# Designing a minibinder against ribosomal protein uS17

The starting design is an 80-residue minibinder that lays two helices against uS17, a small ribosomal subunit protein from Atribacterota. All structures and binding outcomes here come from prediction; none has been measured.

Target sequence: MADRKRFTGEIISNKMDKTVLVRVTRISEHPFYKKKMKKSKKYKAHDEAGICEIGDRVIIEETKPLSKTVRWRVVDVTLKAKVKGGEDIDSTENNA

Starting binder sequence: GLSPADLEELANYREASRDILAMVRAAIRRDSPAVVMMIIRSFIDFLRDFGRDFRDDNGRGVPDIDDALRRLARMLAALQ

This is the structural model for those sequences.
């Protein structure tokens, strides 16, 4: 049984068909450089259910390549984003 | 375009690169060569990890990290 890596990250793009872009951020510490440093990496992940929205916090899991660039899959949505652009329902800002 | 998060991350890399070079220069004056080489190798690994994954919209990495890595490599070579 192969160990599959899992990361927690934030959806930053869902413009592709059933493929999302996920920012995974980690804090890196060095014993001599005392400042904490954030490092992020962007991963393409398959969203089979098509339910991921920008701002959602998700868990992605390493998988066999689904395409040349998609090697991850969304396995859980742990926190749904708040309503983005909180004024979308305001009648003065509706673009419909 | 770089997001505000990307720009903040890039600024942090620039600051770390400058700080690390200053720390190594100070260590050269105060520690044994063996200790300094260990510190330099540790910082090289640290900076490579950050430089490997960041790419801007034009596919470029972080120039300040690349410069710091070149300088650290020269300092390491001079101590050997």
């Amino acid at each position: 049984m192969a160990d599959r890596k899992r990361f927690t990250g934030e959806i930053i793009s869902n413009k592709m068909d059933k493929t999302v872009l996920v920012r995974v951020t980690r804090i890196s510490e060095h014993p001599f450089y005392k400042k904490k440093m954030k490092k992020s990496k962007k991963y393409k992940a398959h969203d089979e259910a098509g339910i991921c929205e920008i701002g959602d916090r998700v868990i992605i899991e390493e998988t066999k390549p689904l395409s040349k660039t998609v090697r991850w899959r969304v396995v859980d949505v742990t926190l749904k984003a708040k309503v983005k652009g909180g004024e979308d329902i305001d009648s003065t800002e509706n673009n419909a | 375009g770089l997001s505000p998060a990307d720009l903040e991350e890039l600024a942090n890399y620039r600051e770390a690169s400058r700080d690390i070079l200053a720390m190594v220069r100070a260590a050269i004056r105060r520690d044994s060569p063996a200790v300094v080489m260990m510190i330099i190798r540790s910082f090289i690994d640290f900076l490579r990890d950050f430089g490997r994954d960041f790419r801007d919209d034009n596919g470029r990495g972080v120039p300040d990290i690349d410069d710091a890595l070149r300088r650290l490599a020269r300092m390491l070579a001079a101590l050997q």

The target offers a loop carrying H30, F32, Y33, K35 and M37, next to strands rich in basic residues, including R23, K39, K41 and K42. Binder helix 1 runs from D6, which pairs with target R23 and K42, past E9 and Y13 to E15 and D19, which pair with target K35. Helix 2 sets M38, I39, F43, F46 and F50 against the loop, while its D49 and D53 form salt bridges with basic residues nearby.

Each round mutates the best design so far, called the template, and is compared with it. Mutations always refer to the binder.

## Round 1: F43I, D49S and D53Y

Against the template, the F43I, D49S and D53Y variant loses heavily on predicted affinity. In the template, F43 rests against target H30, F32 and Y33, D49 pairs with target R26 and K39, and D53 pairs with target K39 and K41. The variant cannot be placed reliably, so its contacts are unknown. It gives up an aromatic ring and two negative charges together, and their effects cannot be separated.

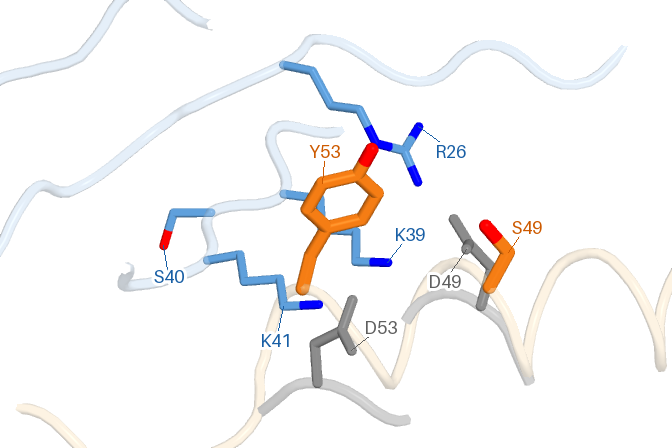
D53Y and D49S overlaid on the template's pose near target R26, K39, S40 and K41, with old side chains gray, new ones orange and target residues blue. These views use one predicted model apiece and draw its polar contacts as dashes; only those that persist from model to model count as bonds in the text.

## Round 2: F43H

Consider F43H, which is predicted to worsen binding. Histidine keeps a flat ring at this helix 2 position, but it is smaller and more polar than phenylalanine. No dependable pose emerges. The cluster of target H30, F32 and Y33 that F43 touches may prefer a fully nonpolar partner.

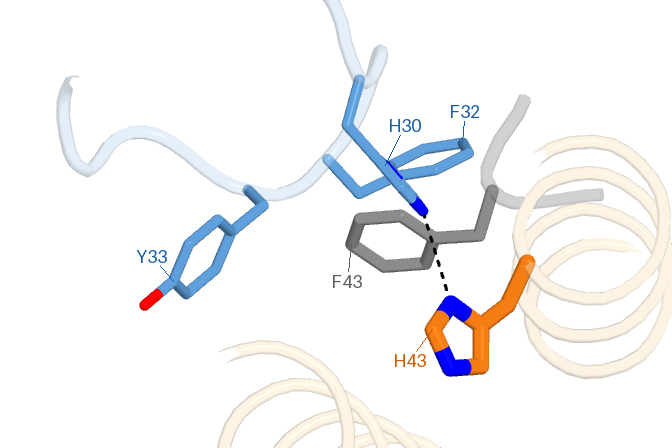
F43H beside target H30, F32 and Y33.

## Round 3: E9A

Next is E9A. It hurts predicted binding to the target. On helix 1, E9 lies along target K39 and S40 and hydrogen-bonds to the side chain and backbone of S40. Alanine can make no side-chain hydrogen bonds, and the variant's placement is uncertain, which suggests that E9 helps anchor the helix to the strand.

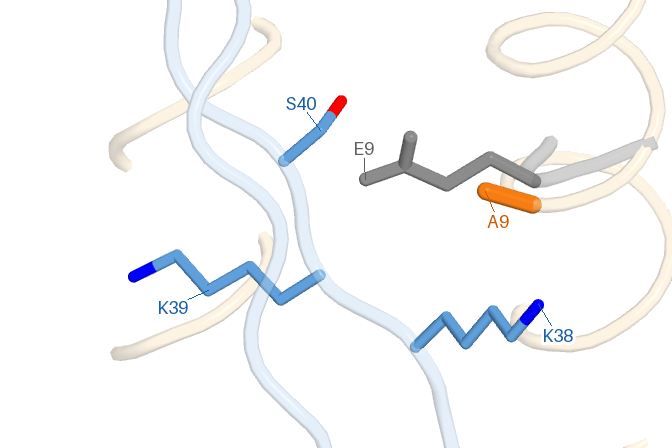
E9A overlaid on the template's pose near target K38, K39 and S40.

## Round 4: F46M

What F46M does to predicted binding is improve it. F46, on helix 2, touches target H30 and M37. Methionine keeps H30 and reaches Y33 in place of M37, while binder N12 picks up a contact with M37. A flexible nonpolar chain may fit this part of the loop better than a rigid ring. F46M enters the template.

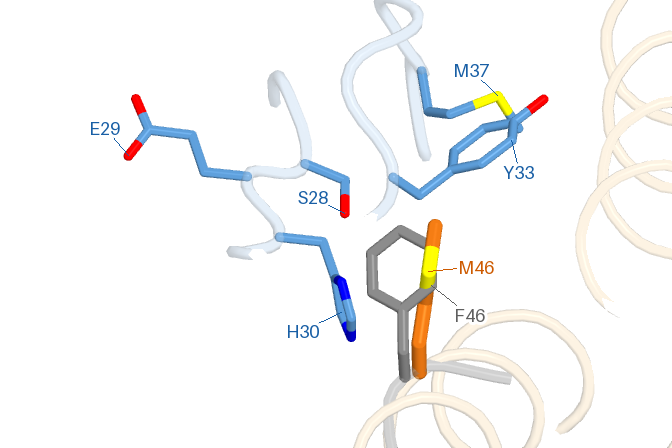
F46M among target S28, E29, H30, Y33 and M37.

## Round 5: F43L

The F43L variant appears, in prediction, to bind much less strongly than the template. Leucine holds on to target H30 but loses F32 and Y33. Binder I20 gains a contact with Y33, but binder F50 leaves target S28, and D53 loses its salt bridges to target K39 and K41. Leucine is nonpolar, yet it seems too small to span the aromatic cluster.

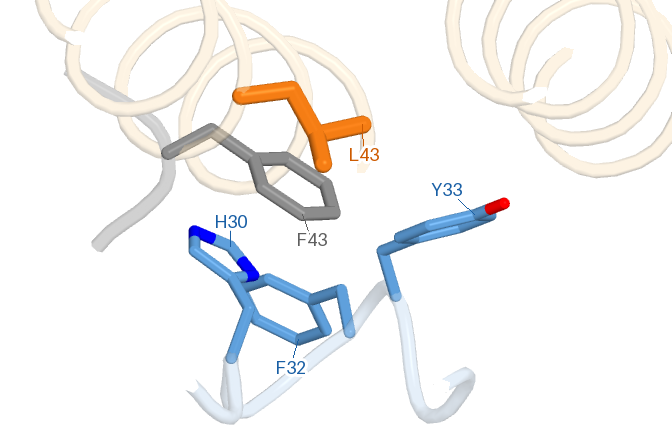
F43L beside target H30, F32 and Y33.

## Round 6: F43M

Against the template, the F43M variant loses on predicted affinity. Methionine reaches target H30, F32 and Y33 just as phenylalanine does, so the contacts alone do not explain the drop. One possibility is that a flexible chain meets these rings less snugly than a flat aromatic face.

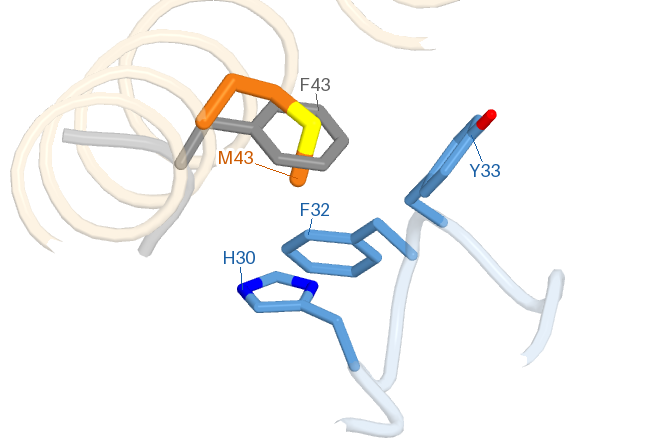
F43M beside target H30, F32 and Y33.

## Round 7: Y13L, M23N and F43Y

Consider Y13L, M23N and F43Y, which together are predicted to worsen binding sharply. In the template, Y13 touches target M37, M23 touches target Y33, and F43 sits against the aromatic cluster. The mutations remove a ring at 13 and add polar groups at 23 and 43. With no reliable model of the complex, the loss cannot be assigned to any one of them.

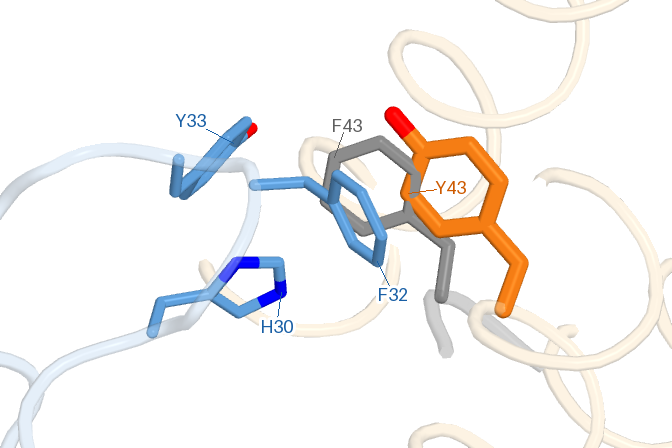
F43Y, one of this round's mutations, beside target H30, F32 and Y33.

## Round 8: Y13M

Now take Y13M. It hurts predicted binding. Where the tyrosine on helix 1 lies against target M37, methionine only grazes it, and binder D53 loses both its packing and its salt bridge with target K41. A broad ring probably covers M37 better than a narrow chain does.

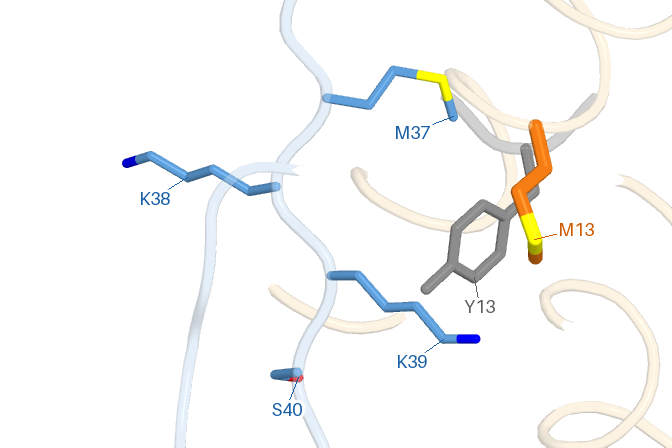
Y13M near target M37, K38, K39 and S40.

## Round 9: Y13N

The effect of Y13N on predicted binding is a large reduction. Asparagine is short and polar, a poor substitute for a ring lying against the nonpolar side chain of target M37. The prediction finds no convincing arrangement for this variant. Together with Y13M, this points to a need for nonpolar bulk at position 13.

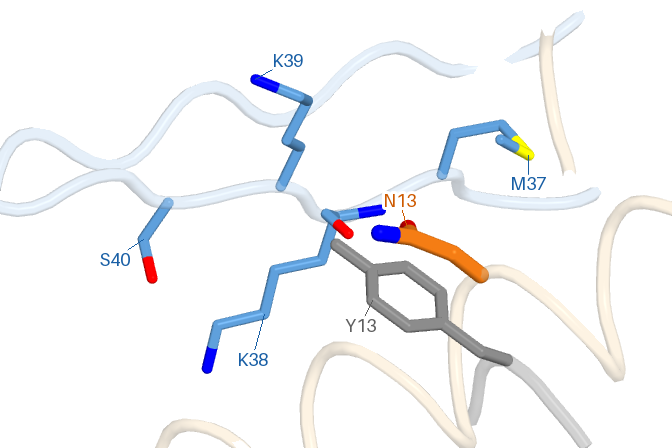
Y13N near target M37, K38, K39 and S40.

## Round 10: I39R

The I39R variant seems to bind about as strongly as the template in prediction. Isoleucine on helix 2 touches target F32, and so does arginine. Its long hydrocarbon stem may stand in for isoleucine while the charged tip stays in solvent. The template keeps I39.

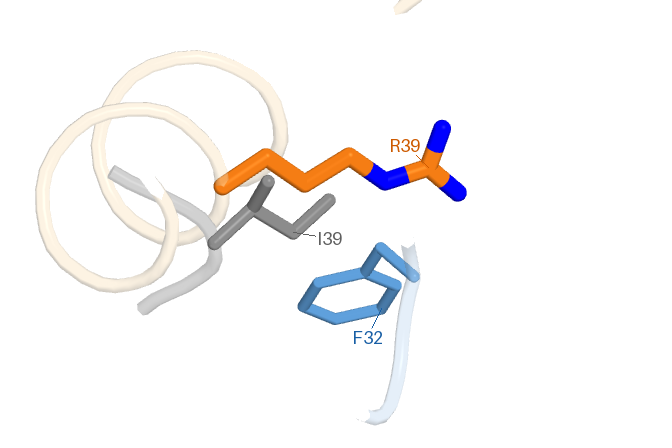
I39R next to target F32.

## Round 11: D57N

Against the template, the D57N variant wins on predicted affinity. D57, on helix 2, has no lasting contact with the target. Asparagine hydrogen-bonds to the backbone of target S40 and K42 and lies against K41 and K42. Binder N58 also gains a hydrogen bond to K42, although E9 loses its packing against target K39 and S40.

An amide can donate a hydrogen bond as well as accept one, which a charged carboxylate cannot, and that probably suits the strand's backbone. D57N joins F46M in the template.

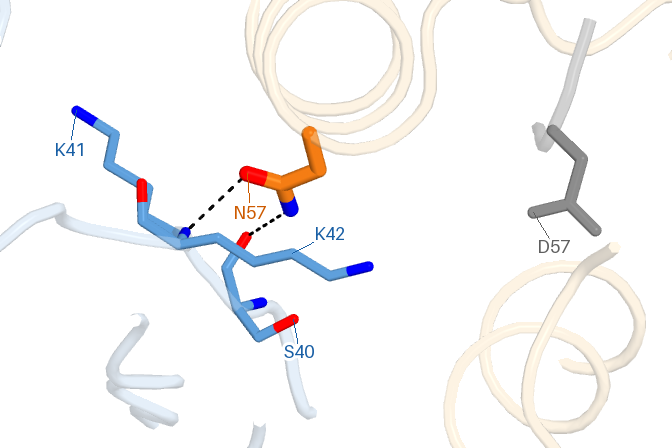
D57N near target S40, K41 and K42, with the old binder overlaid on the new pose.

## Round 12: E15P

Consider E15P, which is expected to weaken binding greatly. E15 forms a salt bridge with target K35 from within helix 1. Proline removes the charge and also lacks the backbone NH that a helix relies on. The variant has no trustworthy pose, and distortion of the helix is a plausible cause.

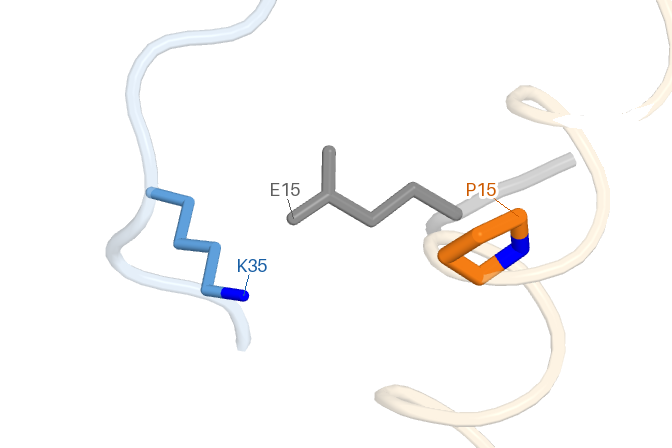
E15P overlaid on the template's pose near target K35.

## Round 13: F43Y

Now take F43Y on its own. It badly hurts predicted binding. Tyrosine still touches target H30, F32 and Y33, and binder I20 gains a contact with Y33, so the contacts give no clear reason. The added hydroxyl may crowd the site or be buried without a partner. Along with the histidine, leucine and methionine results, this suggests that the site wants a full-sized ring with no polar group.

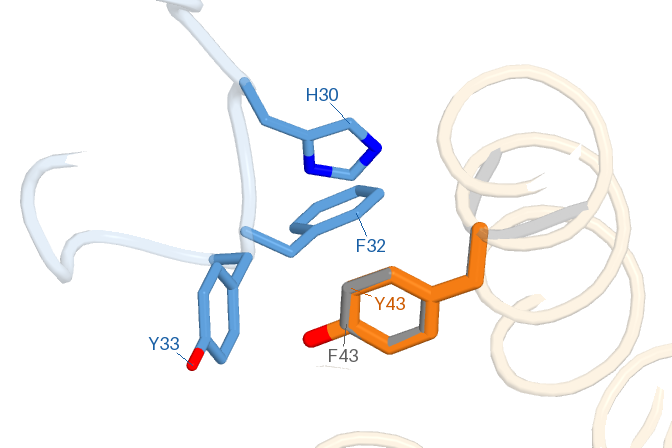
F43Y beside target H30, F32 and Y33, with the old binder overlaid on the new pose.

## Round 14: N12D, Y13F and F50L

What N12D, Y13F and F50L together do to predicted binding is improve it. On helix 1, D12 settles against target M37, which N12 only brushes in the template. F13 keeps the tyrosine's contact with M37 and adds target K39. On helix 2, L50 retains M37 and K39 but gives up target S28. Binder E9 regains its packing against K39, while D53 loses its salt bridge to that lysine.

The combination may fit more closely around M37 and the hydrocarbon stem of K39, but no single mutation can be credited. All three enter the template.

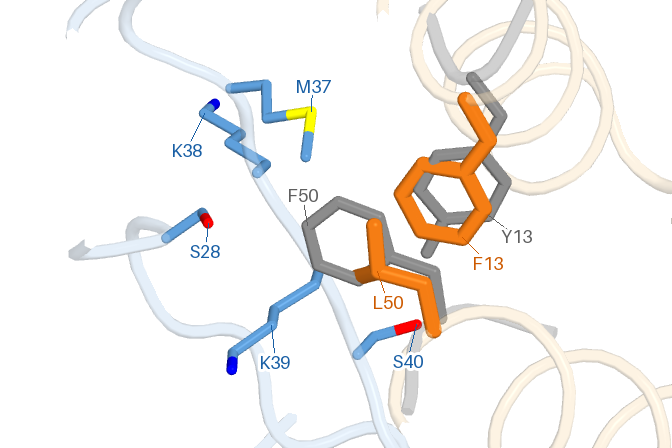
F50L and Y13F around target S28, M37, K38, K39 and S40.

## Round 15: F13L, D19W and N58Y

The F13L, D19W and N58Y variant appears to bind far less strongly than the template in prediction. In the template, F13 covers target M37 and K39, and N58 hydrogen-bonds to target K42. D19 lies against target Y33, hydrogen-bonds to it and pairs with target K35. The variant loses the ring at 13 and swaps two small polar groups for bulky aromatics. Its position on the target is unresolved, and any of these changes could be responsible.

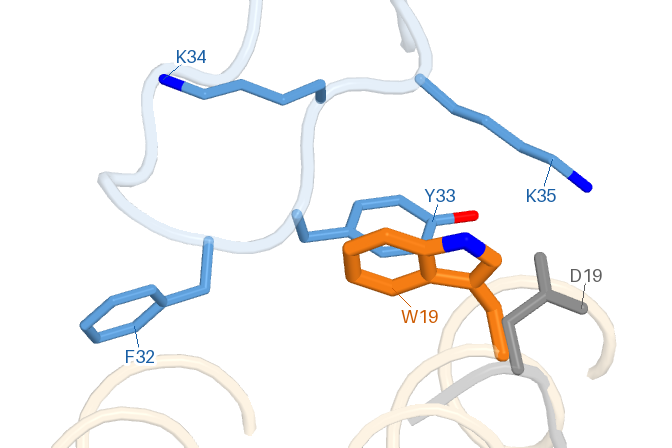
D19W overlaid on the template's pose near target F32, Y33, K34 and K35.

## Round 16: D6Y

Against the template, the D6Y variant loses by a wide margin on predicted affinity. D6, early in helix 1, forms salt bridges with target R23 and K42, whereas tyrosine makes no consistent contact. Other contacts go too: binder S3 with target R23, E9 with target K39, and N57 with target K41. The negative charge likely secures this whole end of the interface.

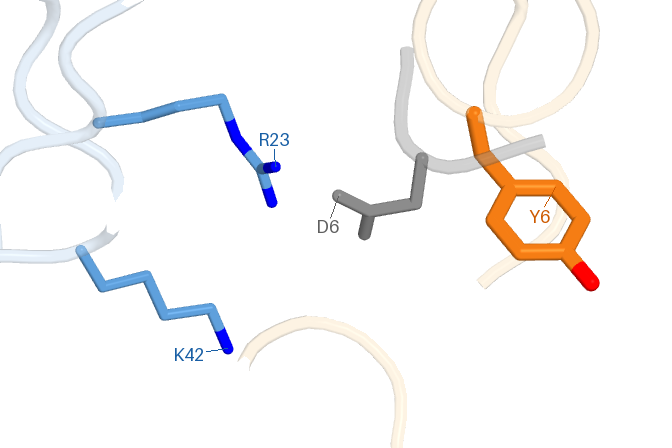
D6Y near target R23 and K42.

## Round 17: N58E

Consider N58E, which is predicted to weaken binding severely. Glutamate might be expected to pair with target K42, but it loses asparagine's hydrogen bond to that residue and finds no stable partner.

The binder also shifts. Its D19, I20 and I39 gain packing against target K35, M37 and Y33, respectively. Its S3 lets go of target R23, D12 leaves M37, and E15 loses the salt bridge to K35. A complementary charge is apparently no substitute for a well-placed amide here.

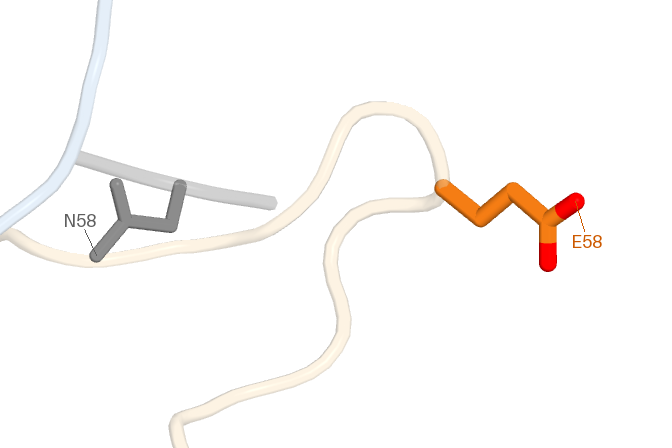
N58E with the old binder overlaid on the new pose, and no target residue close enough to draw.

## Round 18: E15Q

Next is E15Q. It leaves predicted binding about the same. Glutamine keeps the size and polarity of glutamate without the charge, and the salt bridge to target K35 fades to a glancing contact. That bridge therefore seems dispensable, perhaps because binder D19 also pairs with K35. It also makes helix distortion the likelier explanation for E15P. The template keeps E15.

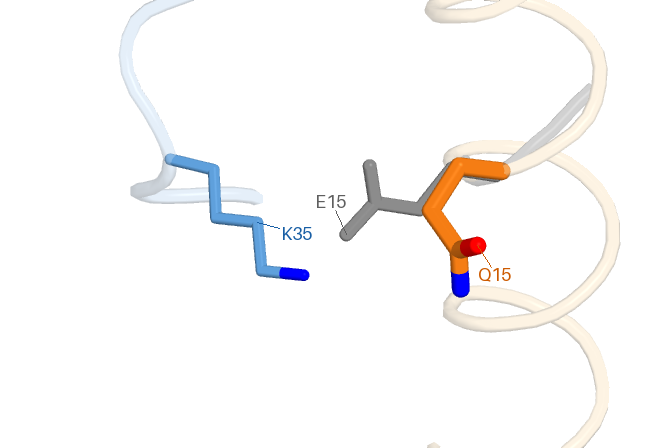
E15Q near target K35.

## Round 19: E15M

The effect of E15M is to reduce predicted binding. Like glutamine, methionine hardly reaches target K35. This time, however, binder E9 loses its packing against target K39, D12 against target M37, and M38 against target F32, while I20 gains target Y33. Since glutamine is tolerated, the drop may reflect lost polarity rather than lost charge. The template is unchanged.

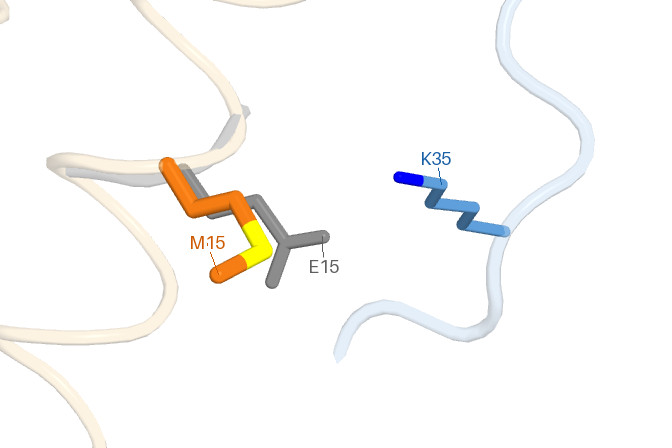
E15M near target K35.

## The final design

The best design is the template from round 14, carrying N12D, Y13F, F46M, F50L and D57N. Its predicted binding is far better than that of the starting design, and its interface is modelled with confidence.

Final binder sequence: GLSPADLEELADFREASRDILAMVRAAIRRDSPAVVMMIIRSFIDMLRDLGRDFRDNNGRGVPDIDDALRRLARMLAALQ

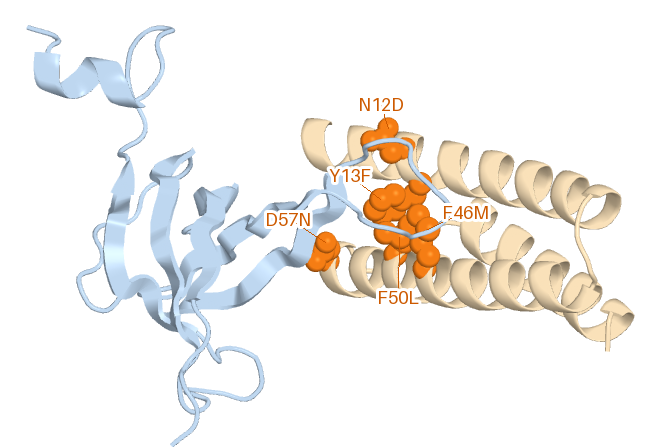
The final complex, with the target pale blue, the binder pale orange and side chains that differ from the start shown as orange spheres.

## What the target wants from a binder

At the target's loop, the predictions favor nonpolar side chains of particular shapes. Binder position 43 wants phenylalanine against target H30, F32 and Y33, and even close relatives fare worse. Methionine is preferred over phenylalanine at 46. Position 13 does best with an aromatic ring against target M37, while F13, D12 and L50 are supported only as a set. Position 39 is more forgiving and accepts arginine.

Along the basic strands, the predictions favor well-placed polar groups. These are aspartate at binder position 6 for target R23 and K42, glutamate at 9 for target S40, asparagine at 57 for the strand backbone, and asparagine at 58 for K42. Binder D19 contacts target Y33 and K35, but is never tested alone. Position 15 can be glutamate or glutamine.

The predictions argue against replacing F43, removing the ring at 13, stripping the acids from 6 or 9, and putting proline or methionine at 15. They also warn against adding negative charge simply because the target is basic, since neutral amides beat acids at both 57 and 58.